A tyrosine on a helix of the target, a TerB family tellurite resistance protein from Gammaproteobacteria, lies among side chains from all three complementarity-determining regions (CDRs) of the starting nanobody.

Target sequence: MRGWLKGLNSGRTVCPQQDQRRAAAALMYEVARADGQWQESESRALIQRMAARWQLTGEDAEALLDEARHTAENATDYHELIRTLRQWQPEERRDLIIDMWAVAHADGEVHPQEEYVIRKVGDLLYVAHSDFIRGKLGNV

Starting nanobody: QVQLVESGGGLVQPRGSLRLSCAASGFTDPPVIMSWYRQAPGKEREMVSTILTFIGLTNYSDSVKGRFTISRDNAKNTVYLHMNSLKPEDTAVYYCNALSLDGDPWGQGTQVTVSS

This is the structural model for those sequences.
């Protein structure tokens, strides 16, 4: 059993769509704390993007973020996380990168560390360079 | 050919310390993420620690938090696992894994044995 997915599945019904959402939320959380700081503006942006993309209430999006944070802080099996997300359709992987850029822009400035992390995650997920640049420039 | 080579395992007394090394070679692009896993006999391989090598962001399993530290030396393309306060339950083969554009190799493993 995959470690981080095991933690998410204890006491819950397994659903591929929900596993994908948890994986995406966990990865977005890791990017947001790349500079060693977690800002309320980034938290708000992440909640807002998840709610919009998956048509969640604000409360459900907050609960998803709390699950992602707990999973990341207790254990993150990046090997399995990346493998899970690689099974997404190309459009879904592209949209995740766009969402990461939206979170990075939340404080009005994208730090070099955040840009580098988003670039490397995009590379690991085989996101096309043109889609990466679109996200960087804010053309969502 | 991309390779990971672990070293530094051995036999150690309880509450002792070891430092494991994982040397990465053959990569055109440096690994993005490097991780330590371990596997005890008859058990599944489990994550121990991970590092995003380019920014040094680290994570640990609950069983090793506060006792183990992952670190990197980007000049040598090497990550380390500093293991302190070792317990018999830490006895396992420790494997290094990398995620990169050049592949996601595993090392051959290094045995750590904590005697009771």
């Amino acid at each position: 059993m995959r470690g981080w997915l095991k933690g998410l599945n204890s006491g819950r019904t397994v659903c591929p769509q929900q596993d994908q959402r948890r994986a995406a939320a966990a990865l977005m959380y890791e990017v947001a704390r790349a500079d060693g700081q977690w800002q309320e503006s980034e938290s708000r942006a992440l909640i807002q993007r998840m709610a919009a993309r998956w048509q969640l209430t604000g409360e459900d999006a907050e609960a998803l973020l709390d699950e992602a944070r707990h999973t990341a802080e207790n254990a993150t099996d990046y090997h399995e996380l990346i493998r899970t997300l690689r099974q997404w359709q190309p459009e879904e992987r592209r949209d995740l990168i766009i969402d990461m850029w939206a979170v990075a822009h939340a404080d009005g400035e994208v730090h070099p560390q955040e840009e580098y992390v988003i670039r490397k995650v995009g590379d690991l997920l085989y996101v096309a360079h043109s889609d990466f640049i679109r996200g960087k420039l804010g053309n969502v | 050919q991309v390779q990971l080579v672990e070293s530094g395992g051995g036999l150690v007394q309880p509450r002792g310390s070891l430092r494991l090394s994982c040397a990465a070679s053959g990569f055109t692009d440096p690994p993005v993420i490097m991780s330590w896993y371990r596997q005890a006999p008859g058990k599944e391989r489990e994550m121990v620690s991970t590092i995003l090598t380019f920014i040094g962001l680290t994570n640990y399993s609950d069983s090793v938090k506060g006792r183990f530290t992952i670190s990197r030396d980007n000049a040598k393309n090497t990550v380390y696992l500093h293991m302190n306060s070792l317990k018999p339950e830490d006895t396992a083969v420790y494997y290094c894994n990398a995620l990169s554009l050049d592949g996601d190799p595993w090392g051959q493993g290094t045995q750590v044995t904590v005697s009771s």

All structures and changes in binding described here are computed, and none has been checked by experiment. Numbering runs sequentially along each chain, without an antibody scheme. The tyrosine is target Tyr78, and mutations always refer to the binder. Each candidate is made from and compared with the baseline, the best design up to that point.

## Candidate 1: position 99

The mutation p.Leu99Tyr replaces a CDR3 leucine that rests against target Tyr78, His79 and Ile82. Predicted affinity decreases sharply, and the starting design stays. No reliable pose emerges; a rigid phenol ring may be too large for this space.

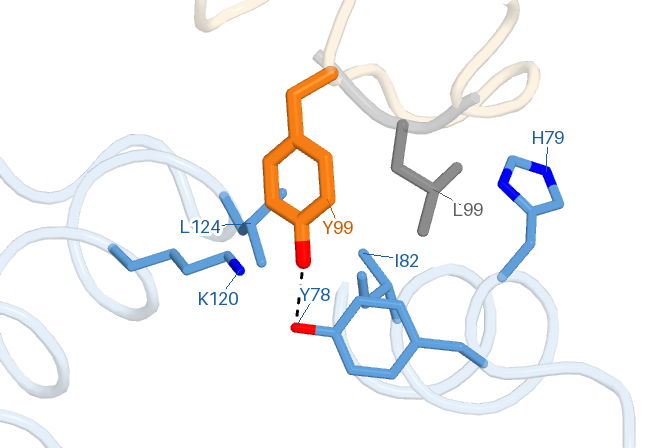
Close-up of p.Leu99Tyr, old side chain gray and new orange, with target Tyr78, His79 and Ile82 in blue. Here and below, any dashes link polar atoms that lie close in one sampled model; the discussion ignores those that don't recur across predictions.

## Candidate 2: position 57

In CDR2, p.Leu57Arg changes a residue that only grazes target Glu30, Arg33 and Ala34. The candidate is predicted to bind much more tightly and becomes the baseline. The arginine forms a salt bridge with target Glu30, lies against target Arg33 and hydrogen-bonds to its backbone, while binder Leu52 also reaches Glu30. These gains apparently outweigh the like charge of Arg33.

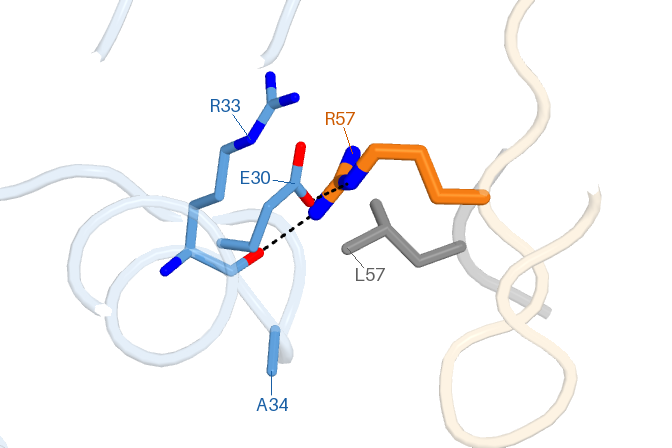
The p.Leu57Arg site with target Glu30, Arg33 and Ala34.

## Candidate 3: positions 32, 54 and 99

In p.Val32Ile/p.Phe54Lys/p.Leu99Asn, the original valine touches target Lys120 and Leu124, the phenylalanine target Tyr116, Val117 and Lys120, and the leucine the patch around target Tyr78. This is a far poorer predicted binder and is dropped. Its placement is uncertain, but two hydrophobic contacts turn polar, and a lysine might repel target Lys120.

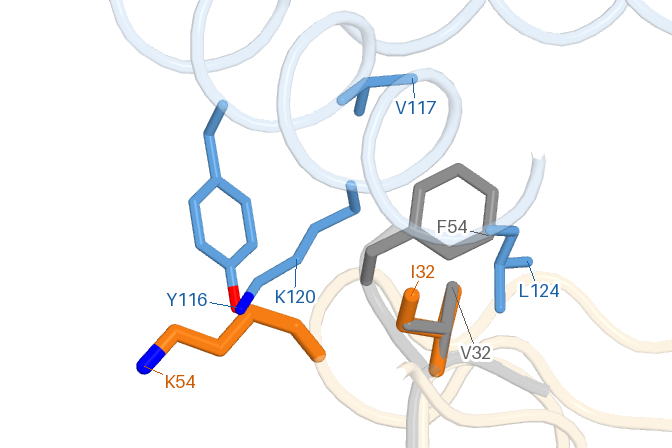
Mutations p.Phe54Lys and p.Val32Ile laid onto the earlier pose, with target Tyr116, Val117, Lys120 and Leu124.

## Candidate 4: positions 29 and 50

The pair p.Asp29Glu/p.Thr50Val alters a CDR1 aspartate with no steady contact and a CDR2 threonine touching target Tyr78. Predicted affinity increases, and both are carried forward. Binder Glu29 forms a salt bridge with target Lys120, despite nearby target Asp123. Binder Val50 keeps the tyrosine contact, and binder Phe54 gains target Val121. The longer acid's reach or the less polar valine could be responsible.

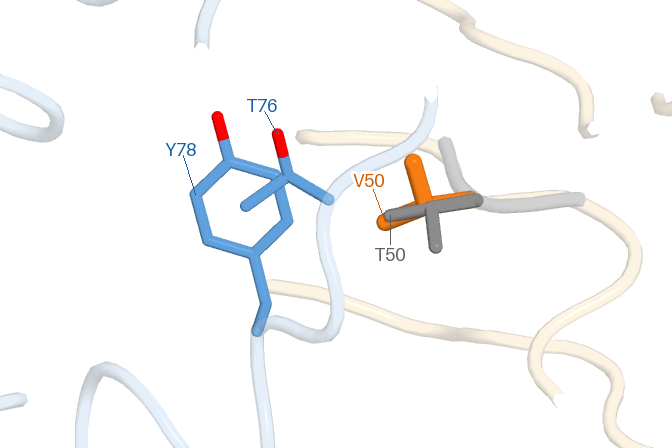
The p.Thr50Val site with target Thr76 and Tyr78.

## Candidate 5: positions 54, 99 and 101

Next, p.Phe54Leu/p.Leu99Asn/p.Leu101Ile changes the residues that respectively meet target Val31, Tyr116, Val117, Lys120 and Val121; target Tyr78, His79 and Ile82; and target Asp123. It scores far below the baseline and is discarded. Binder Leu54 loses Val31 and Val121, and binder Asn99 retains only Ile82. A new backbone hydrogen bond from binder Ile101 to target Tyr126 seems not to offset the thinner packing.

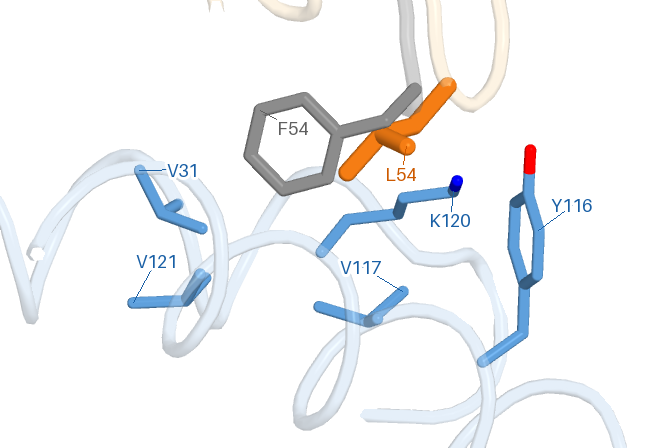
The p.Phe54Leu site with target Val31, Tyr116, Val117, Lys120 and Val121.

## Candidate 6: position 55

With p.Ile55Tyr, an aromatic ring replaces a CDR2 side chain nestled against target Val31, Ala34 and Val117. The change is expected to hurt considerably and is not kept. The tyrosine trades target Val31 for Asp35, while binder Ile33, Leu52 and Phe54 lose target Leu124, Tyr78 and Val121, respectively. Its bulk probably displaces its neighbours.

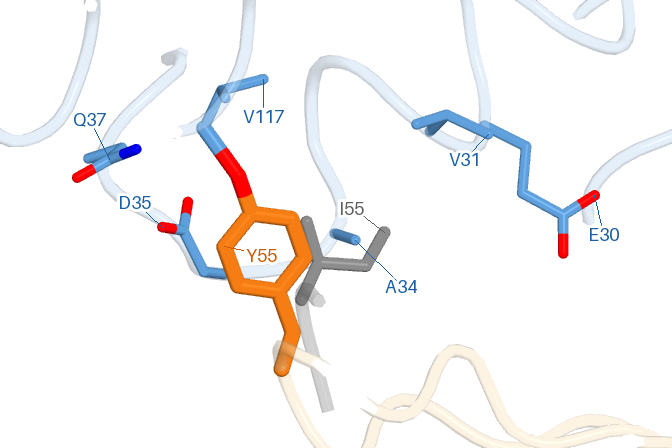
The p.Ile55Tyr site with target Val31, Ala34, Asp35 and Val117.

## Candidate 7: positions 55 and 59

The combination p.Ile55Phe/p.Asn59Leu alters the same isoleucine and an asparagine hydrogen-bonded to the backbone of target Asn74. It is predicted to bind much more weakly, so the baseline stands. The nanobody adopts a different pose, with its Phe55 at target Glu62 and Ala63 and its Leu59 at target Trp38. The original site may tolerate the ring, or the lost hydrogen bond, poorly.

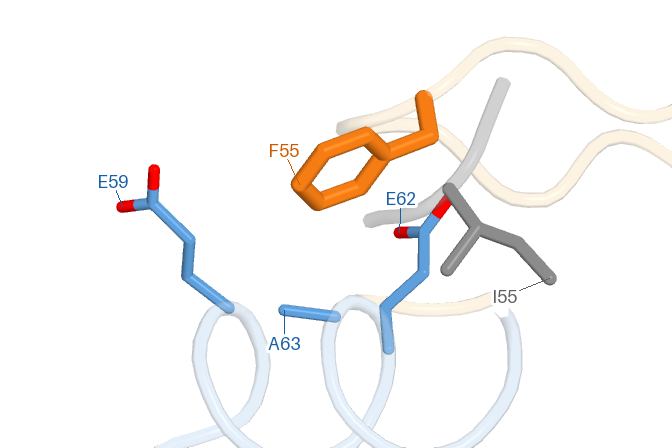
The p.Ile55Phe site, with the old binder laid onto the new pose, beside target Glu59, Glu62 and Ala63.

## Candidate 8: positions 33 and 100

In p.Ile33Leu/p.Ser100Tyr, the outgoing isoleucine spans target Tyr78 and Leu124, and the serine just brushes target Arg86 and Tyr126. Predicted affinity decreases steeply, and neither mutation is retained. Without a dependable pose, altered branching and added bulk remain equally possible causes.

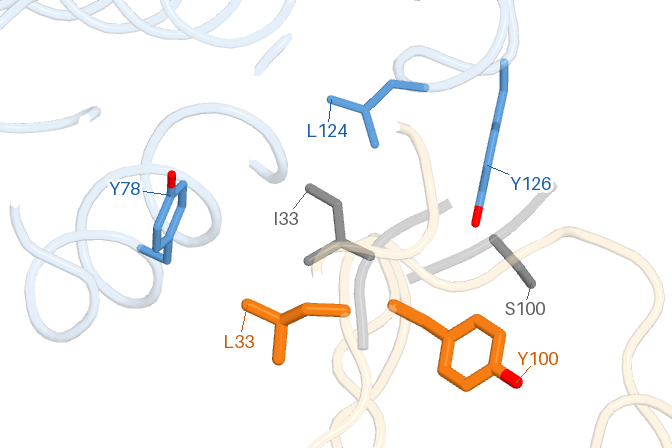
Mutations p.Ile33Leu and p.Ser100Tyr with target Tyr78, Leu124 and Tyr126.

## Candidate 9: positions 52, 55 and 59

Three CDR2 mutations, p.Leu52Arg/p.Ile55Thr/p.Asn59Asp, affect contacts with target Tyr78, the patch at target Val117 and the backbone of target Asn74, respectively. The result scores well below the baseline and is set aside. The complex cannot be modelled with confidence; putting charged or polar groups in place of hydrophobic ones is a plausible cost.

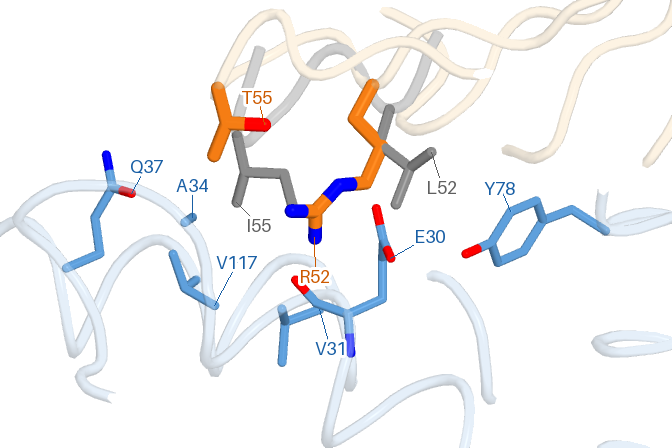
Mutations p.Leu52Arg and p.Ile55Thr laid onto the earlier pose, with target Val31, Ala34, Tyr78 and Val117.

## Candidate 10: positions 30, 32 and 52

The set p.Pro30Phe/p.Val32Gly/p.Leu52Ala replaces a proline lacking steady contacts, the valine at target Lys120 and Leu124, and a leucine at target Tyr78. It is a better predicted binder and becomes the baseline. Binder Phe30 makes a backbone hydrogen bond to target Lys120, Gly32 makes little contact, and Ala52 still meets target Tyr78. Binder Ile33 gains target His79 and Ile82, binder Tyr37 moves its hydrogen bond from target Asp77 to His79, and binder Met47 leaves target Ala75. Smaller side chains and a freer CDR1 backbone may let the nanobody settle differently, although no mutation is isolated.

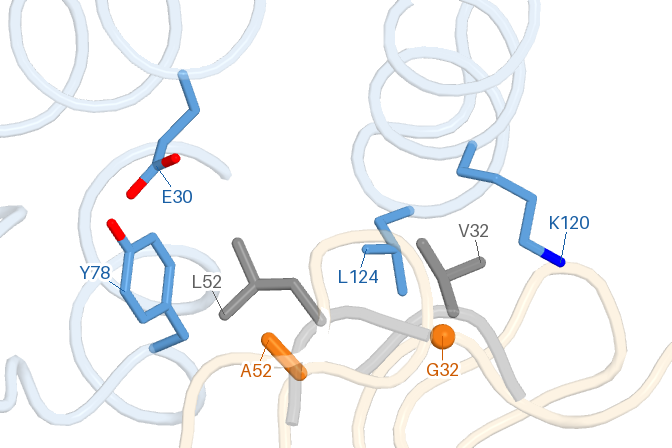
Mutations p.Val32Gly and p.Leu52Ala with target Glu30, Tyr78, Lys120 and Leu124.

## Candidate 11: position 104

The mutation p.Asp104Glu lengthens a CDR3 acid paired with target Arg86. This candidate is predicted to bind more weakly, and the aspartate stays. The salt bridge survives and binder Ser100 gains a backbone hydrogen bond to target Arg86, but binder Asn59 loses its bond to the backbone of target Ala75. These contacts do not clearly explain the decline.

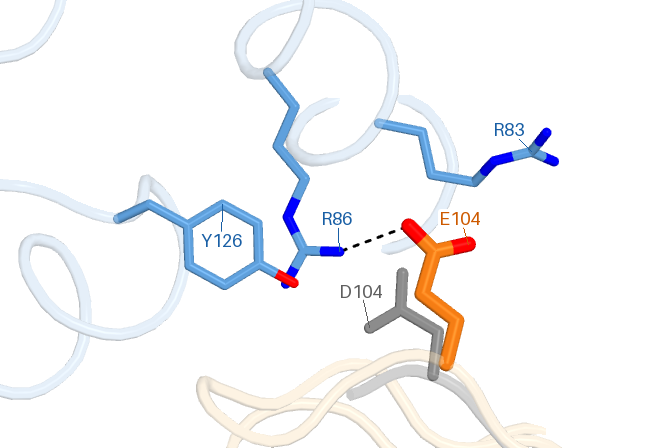
The p.Asp104Glu site with target Arg83, Arg86 and Tyr126.

## Candidate 12: positions 57, 59 and 101

Before p.Arg57Lys/p.Asn59Glu/p.Leu101Val, the arginine engages target Glu30, Tyr78 and the Ala72 backbone. The asparagine lies along target Ala75 to Asp77, and the leucine touches target Asp123. Together the mutations are expected to hurt greatly and are rejected. Binder Lys57 keeps the salt bridge but not the Ala72 hydrogen bond, and binder Val101 keeps its contact. Binder Glu59 bonds to the backbone of target Asp77 instead of Ala75, perhaps bringing two acids too close. Binder Phe30 and Phe54 also lose contacts with target Lys120 and Tyr116, respectively.

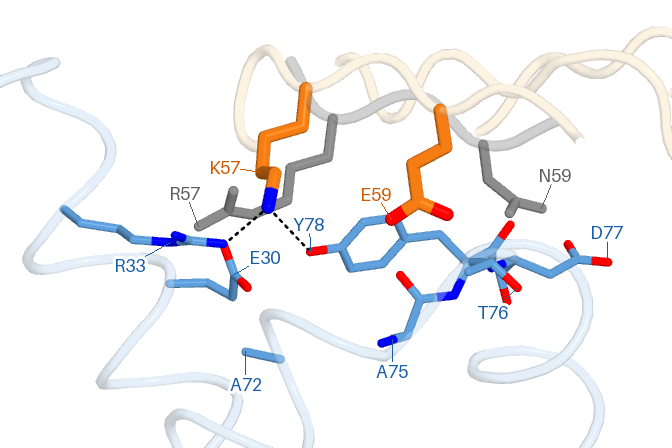
Mutations p.Arg57Lys and p.Asn59Glu with target Glu30, Ala72, Ala75, Asp77 and Tyr78.

## Candidate 13: position 33

The single mutation p.Ile33Met replaces a side chain now touching target Tyr78, His79, Ile82 and Leu124. Predicted affinity decreases markedly, so isoleucine remains. Methionine keeps only Tyr78, and the hydrogen bonds from binder Phe30 and Tyr37 disappear. A flexible, unbranched chain probably fills this hollow less well.

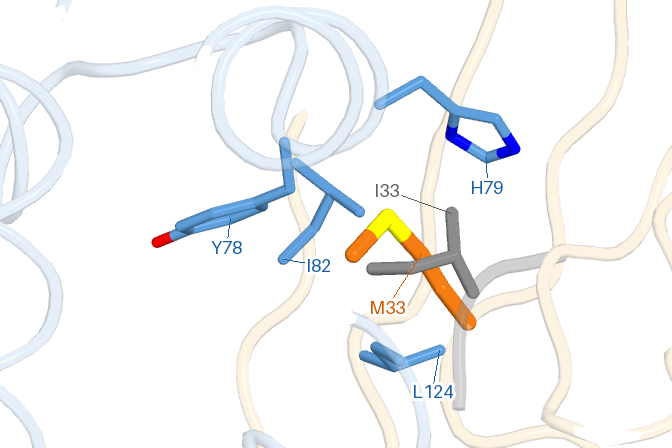
The p.Ile33Met site with target Tyr78, His79, Ile82 and Leu124.

## Candidate 14: positions 57 and 99

In p.Arg57Ile/p.Leu99Trp, the arginine paired with target Glu30 and the leucine against target His79 and Ile82 both change. The outcome is a much poorer predicted binder, which is not pursued. No trustworthy pose is found, but isoleucine cannot form the salt bridge, and tryptophan may crowd the site.

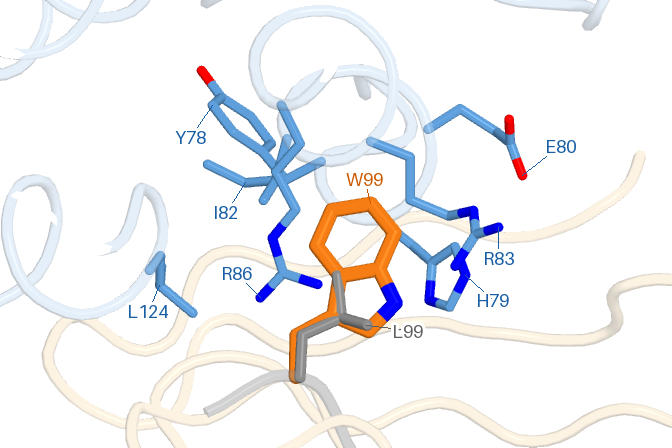
Mutation p.Leu99Trp laid onto the earlier pose, with target Tyr78, His79, Ile82 and Arg86.

## Candidate 15: positions 30, 54 and 57

The mutations p.Phe30Pro/p.Phe54Leu/p.Arg57Leu alter the residue bonded to target Lys120, the ring covering target Tyr116, Val117, Lys120, Val121 and Leu124, and the partner of target Glu30. The candidate scores far below the baseline, which is retained. Its binding mode is unresolved, though proline lacks a backbone hydrogen-bond donor and the leucines remove a ring and a charge.

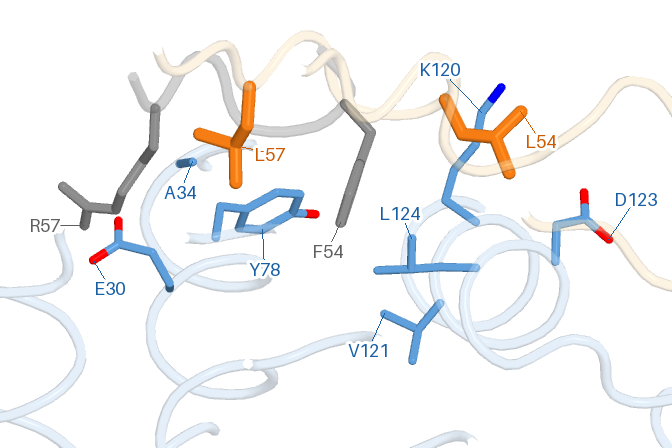
Mutations p.Arg57Leu and p.Phe54Leu with target Glu30, Tyr78, Lys120, Val121 and Leu124.

## What the target favors

Candidate 10 is the best design overall, with a confidently modelled interface and much higher predicted affinity than the start. It carries p.Asp29Glu/p.Pro30Phe/p.Val32Gly/p.Thr50Val/p.Leu52Ala/p.Leu57Arg.

Final nanobody: QVQLVESGGGLVQPRGSLRLSCAASGFTEFPGIMSWYRQAPGKEREMVSVIATFIGRTNYSDSVKGRFTISRDNAKNTVYLHMNSLKPEDTAVYYCNALSLDGDPWGQGTQVTVSS

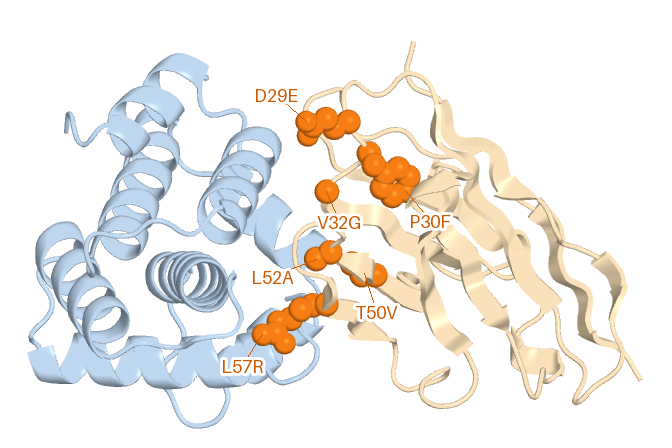
The final complex, with the target pale blue, the binder pale orange and side chains differing from the start as orange spheres.

The predictions favor branched aliphatic side chains, binder Ile33, Ile55 and Leu99, on the surface formed by target Tyr78, His79, Ile82, Val117 and Leu124. Binder Phe54 supplies a ring against the helix bearing target Lys120, though its contribution is never tested alone. Around this core, they favor binder Arg57 opposite target Glu30, the clearest single gain, and the shorter acid, binder Asp104, opposite target Arg86.

Binder Glu29, facing target Arg119 and Lys120, is supported only in combination, as are Phe30, Val50 and the small residues at 32 and 52. Binder Asn59 appears worth keeping for its backbone bond to target Ala75. The predictions argue against aromatic bulk at binder positions 55 and 99, methionine at 33 and, less directly, polar replacements within the hydrophobic core.